# Mutating an antibody Fv against ApaG

The target was the Co2+/Mg2+ efflux protein ApaG from Bacteroidota: METATSSGIRIIVESVYSEHHSMPAASRYLYLYKISIRNLNPFPVQLQKRHWIITSGTGRVEHVWGEGVIGEYPLLATNEVFEYTSSCPLETAIGIMEGEYTFENKISGAYFEVEIPRFLLLAPILLN

The starting Fv, with VH and VL each numbered sequentially, was: VH: EVQLVESGGGVVQPGRSLRLSCAASGFTFSDYSMHWVRQAPGKGLEWVAVIFEDEGKPYYADSVKGRFTISRDNSKSTLYLQMNNLRAEDTAVYYCAREDWYYNPERMSITDFFAYWGQGTLVTVSS VL: QSVLTQPPSVSAAPGQKVTISCSGSSSKIGSDKLSWYQQLPGTAPKLLIYDNNLRASGIPDRFSGSKSGTSATLGITGLQTGDEADYYCGTSGVFEPGPVFGGGTKLTVL

Every structure, gain, loss and neutral effect described here was computed, not measured.

1. We began with VL K28T in CDR-L1 and VL F95H in CDR-L3. The starting design had no reliable placement on the target, so neither old residue had known contacts. The calculation disfavored the pair. The variant could not be placed either, leaving no structural explanation, and the starting design remained the parent.

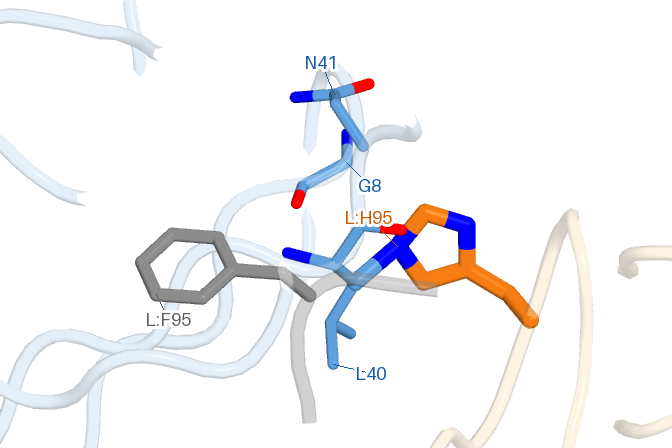
VL F95H is shown with target Gly8, Leu40 and Asn41, the old binder laid onto the new pose (old side chain gray, new orange, target blue). Dashes in these pictures mark polar contacts in a single prediction; the text counts only contacts that most of the models share.

2. Next came VH R107Y in CDR-H3, replacing an arginine whose contacts were likewise unknown. The modelled interface improved greatly, and this became the parent. In the now well-defined complex, VH Tyr107 lay against target loop residues Ile70 and Gly71, while its backbone hydrogen-bonded to target Ser86. A flat ring probably suited this small nonpolar surface better than a flexible, charged side chain.

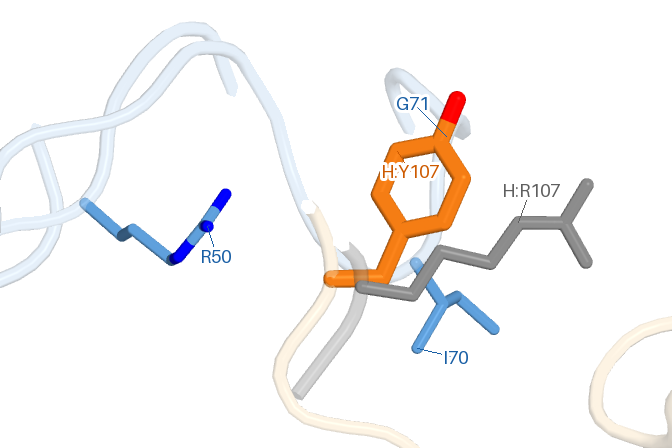
VH R107Y is shown with target Arg50, Ile70 and Gly71.

3. This step combined VH W101Y and S109K in CDR-H3. VH Trp101 had rested against target His21 and Arg28, while VH Ser109 grazed target Ser86 and Ser87. The variant ranked far lower and was dropped. It had no dependable binding geometry. A smaller ring may have weakened packing, or lysine may have crowded the target strand, but the effects could not be separated.

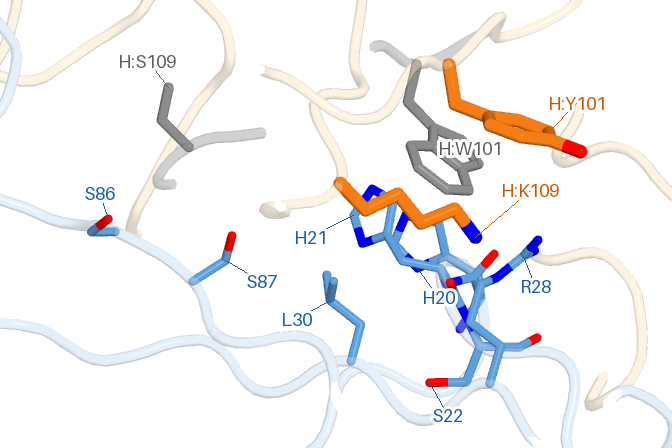
VH W101Y and S109K are laid onto the parent's pose, near target His21, Arg28, Ser86 and Ser87.

4. VH E53Y in CDR-H2 came with VH Y103N in CDR-H3. The glutamate had contacted target His20, and the tyrosine target Pro89. The pair was computed to be strongly unfavorable, so the parent stayed. The Fv could no longer be placed reliably. Aromatic rings pack well against proline, making the loss of VH Tyr103 a plausible cause, though it was not tested alone.

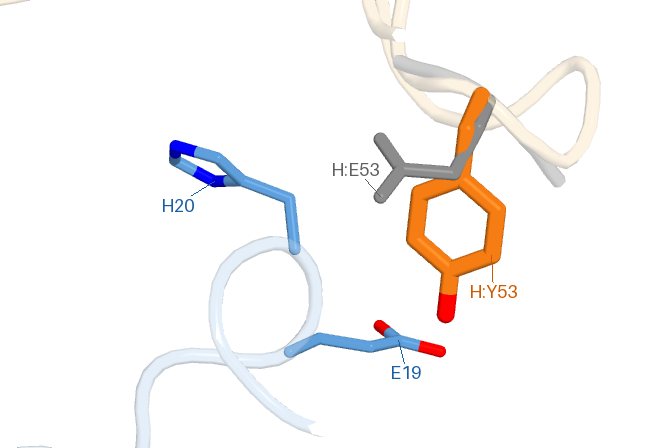
VH E53Y is laid onto the parent's pose, near target Glu19 and His20.

5. VL F95W enlarged a CDR-L3 ring that sat on target strand residues Val16, Leu32, Tyr33, Lys34 and Thr85. The calculation favored the mutation, and it was carried forward. VL Trp95 kept those contacts and also reached target Glu14 and Ser15. The broader indole presumably covered more of the sheet surface.

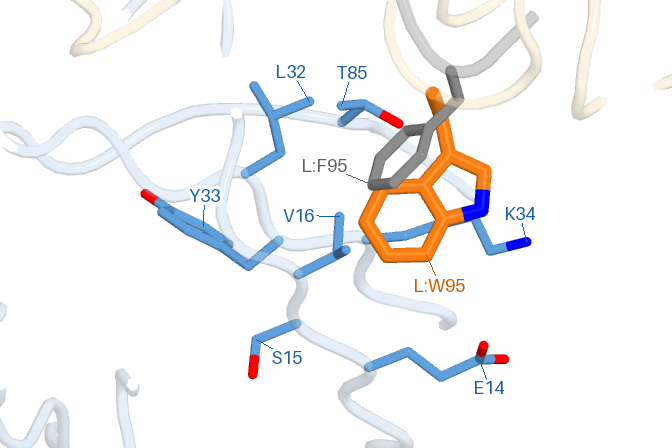
VL F95W is shown with target Glu14, Ser15, Val16, Leu32, Tyr33, Lys34 and Thr85.

6. VH E53Y returned, now with VL G30A in CDR-L1. VH Glu53 had leaned on target His20, and VL Gly30 had brushed target Glu72. The ranking was essentially unchanged, and neither mutation was kept. The tyrosine hydrogen-bonded to the backbone of target Ser22, while the alanine found no lasting partner. The contacts gained and lost may have roughly balanced.

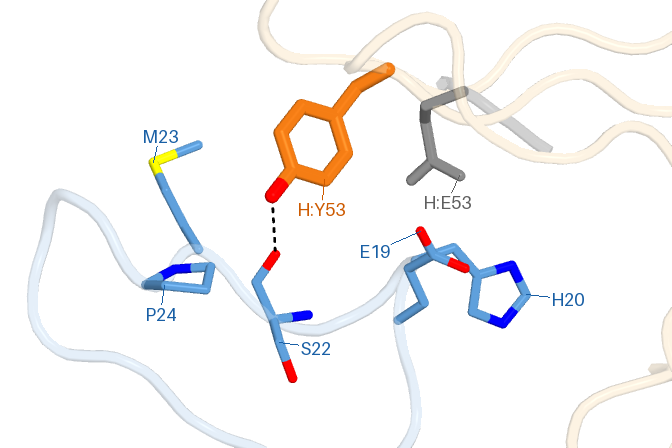
VH E53Y is shown with target Glu19, His20, Ser22, Met23 and Pro24.

7. VH E99D and I110V each shortened a CDR-H3 side chain. VH Glu99 had only skimmed target His20, while VH Ile110 lay against target His21 and Leu30. The variant ranked higher and became the parent. VH Asp99 packed against target His20 and hydrogen-bonded to it. VH Ser33, Glu53 and Asp112 also gained hydrogen bonds to that histidine, with VH Glu53 giving up its packing. VH Val110 retained only target His21. The shorter side chains may have let polar groups settle around the imidazole, which can both donate and accept hydrogen bonds, but the credit belonged to the pair.

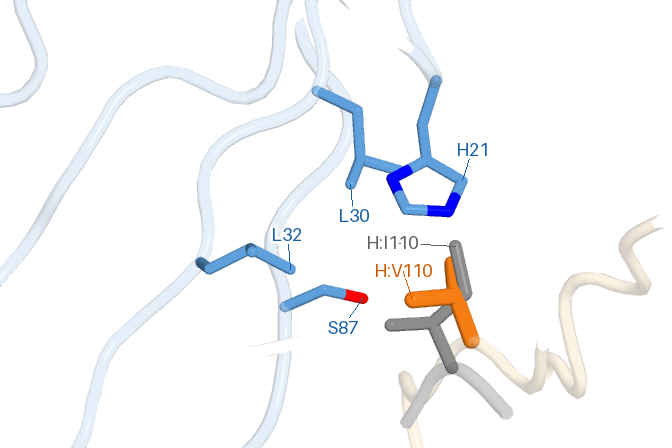
VH I110V is shown with target His21, Leu30, Leu32 and Ser87.

8. VL V94M and W95Y changed neighbors in CDR-L3. The valine had touched target Leu32, and the tryptophan had covered the strand patch from step 5. The modelled interface deteriorated, and the parent was retained. VL Met94 contacted target His20 instead, while VL Tyr95 held only target Val16 and Leu32. Reduced coverage of the sheet was a likely cost, although the methionine could also have contributed.

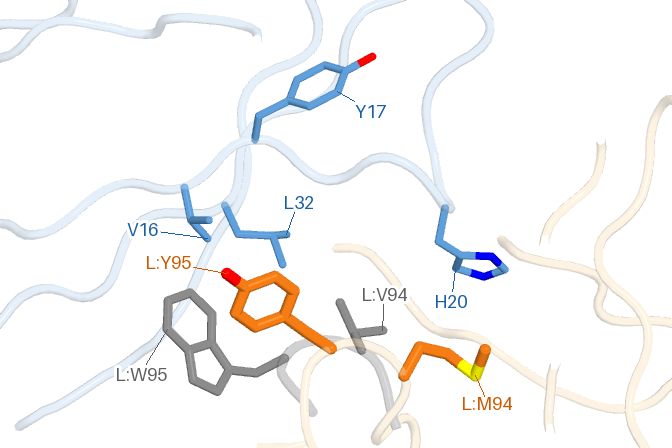
VL V94M and W95Y are shown with target Val16, Tyr17, His20 and Leu32, the old binder laid onto the new pose.

9. VH F52A in CDR-H2 was paired with VH D112E in CDR-H3. The phenylalanine had pressed against target His20, and the aspartate had hydrogen-bonded to target His20 and His21. The calculation strongly disfavored the pair, which was discarded. VH Ala52 made no persistent contact, and VH Glu112 bonded only to target His21. Target His20 thus lost both aromatic packing and a polar partner, which together probably explained the large decline.

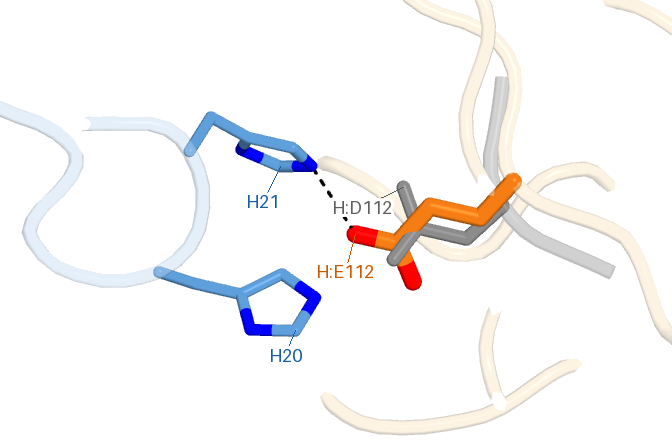
VH D112E is shown with target His20 and His21.

10. VL G30A was then tried alone. In this parent, the CDR-L1 glycine made glancing contact with target Ile70, Glu72 and Phe82. The mutation was computed to be about neutral and was not kept. The new methyl group met target Phe82, and VH Trp101 regained packing against target Arg28, but these contacts apparently added little.

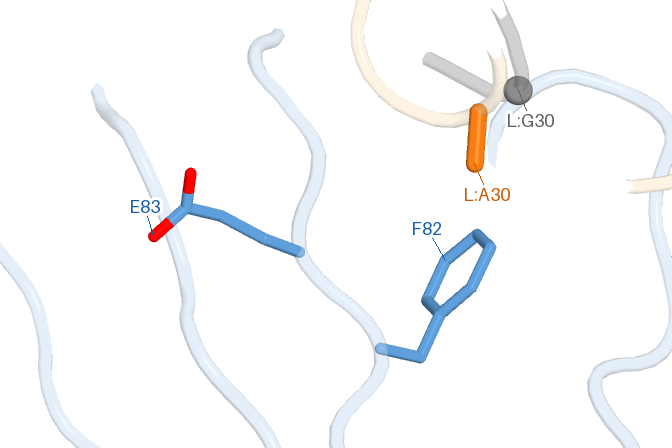
VL G30A is shown with target Phe82 and Glu83.

11. VH E53Y was also tried alone, replacing a glutamate that now hydrogen-bonded to target His20. The variant ranked about level with the parent, which stayed. VH Tyr53 rested against target His20 and bonded to the backbone of target Ser22, seemingly an even exchange. This tolerance again pointed to VH Y103N as the likelier problem in step 4.

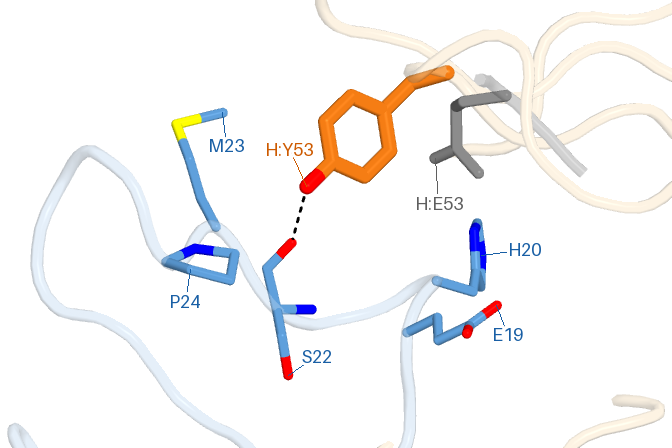
VH E53Y is shown beside target Glu19, His20, Ser22, Met23 and Pro24.

12. VH K57S replaced a CDR-H2 lysine that had no consistent contact with the target. The modelled interface neither improved nor deteriorated appreciably, and the lysine was retained. Serine found no partner either, suggesting that length and charge mattered little here.

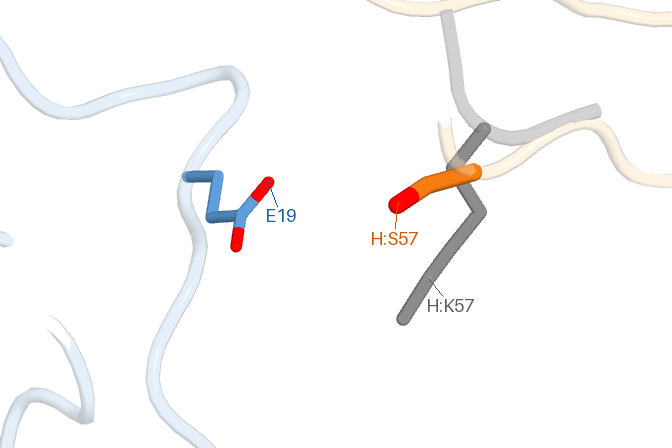
VH K57S is shown with target Glu19.

13. VH E106W in CDR-H3 accompanied VL V94W in CDR-L3. The glutamate had lightly touched target Arg50, and the valine had sat on target Leu32. The pair was computed to be unfavorable and was dropped. The backbone of VH Trp106 hydrogen-bonded to target Arg50, VL Trp94 spanned target His20, His21 and Leu32, and VL Lys33 bonded to the backbone of target Ile70. However, VH Glu53 lost its bond to target His20, and VH Met108 lost its packing against target Cys88. The added bulk may have displaced contacts worth more than those it made.

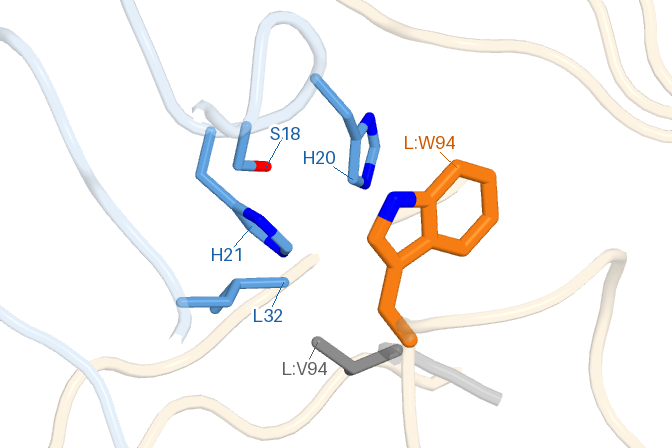
VL V94W is shown with target Ser18, His20, His21 and Leu32.

14. VH F52L in CDR-H2 was combined with VH M108T in CDR-H3. The phenylalanine had lain against target His20. The methionine had contacted target Val64 and Cys88, with its backbone hydrogen-bonded to target Ser86 and Ser87. The variant ranked lower, leaving the parent in place. VH Thr108 kept the backbone bonds and added a side-chain bond to target Ser86, but lost the nonpolar contacts. Neither VH Leu52 nor VH Asp99 packed against target His20. The extra hydrogen bond probably could not offset the packing lost at both sites.

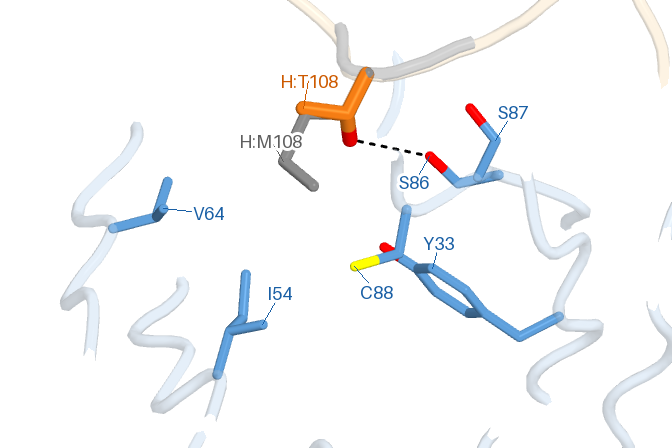
VH M108T is shown with target Tyr33, Ile54, Val64, Ser86, Ser87 and Cys88.

The best design came from step 7 and carried VH E99D, R107Y and I110V with VL F95W. It ranked far above the start and had a confidently predicted interface. Its sequence was: VH: EVQLVESGGGVVQPGRSLRLSCAASGFTFSDYSMHWVRQAPGKGLEWVAVIFEDEGKPYYADSVKGRFTISRDNSKSTLYLQMNNLRAEDTAVYYCARDDWYYNPEYMSVTDFFAYWGQGTLVTVSS VL: QSVLTQPPSVSAAPGQKVTISCSGSSSKIGSDKLSWYQQLPGTAPKLLIYDNNLRASGIPDRFSGSKSGTSATLGITGLQTGDEADYYCGTSGVWEPGPVFGGGTKLTVL

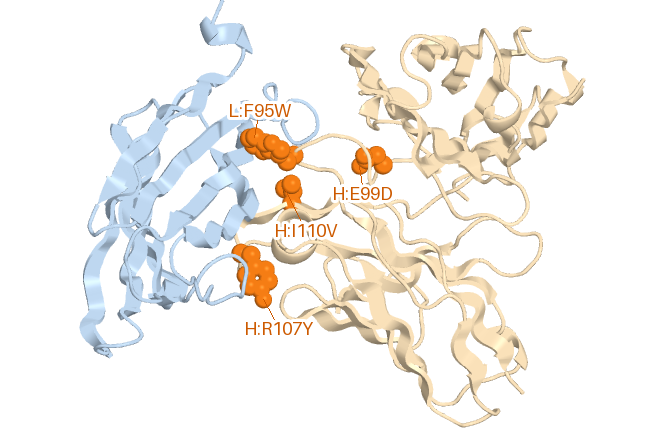
The final complex is shown with the target pale blue, the binder pale orange, and side chains that differ from the start as orange spheres.

Against this target, the predictions favored a binder that surrounded target His20 and His21 with polar groups and aromatic rings. VH Ser33, Glu53, Asp99 and Asp112 supplied the hydrogen bonds, while VH Phe52, Trp101 and the small Val110 supplied packing. Tyrosine served about equally well at VH 53.

The clearest individual preferences were tyrosine at VH 107, against target Ile70 and Gly71, and tryptophan at VL 95, across the strands around target Val16 and Leu32. The favored interface also placed VH Tyr103 on target Leu30 and Pro89, and the long, nonpolar VH Met108 on target Val64 and Cys88, its backbone paired with target Ser87. VL Ser31 against target Tyr84 and a salt bridge from framework VL Lys67 to target Glu72 were present but untested.

The predictions argued against smaller side chains at VH 52, 101, 103 and 108 or VL 95, and against larger ones at VH 106, 109 and 112 or in place of VL Val94, although each warning came from paired mutations. Overall, they favored added contacts only when the existing packing and the network around target His20 were largely preserved.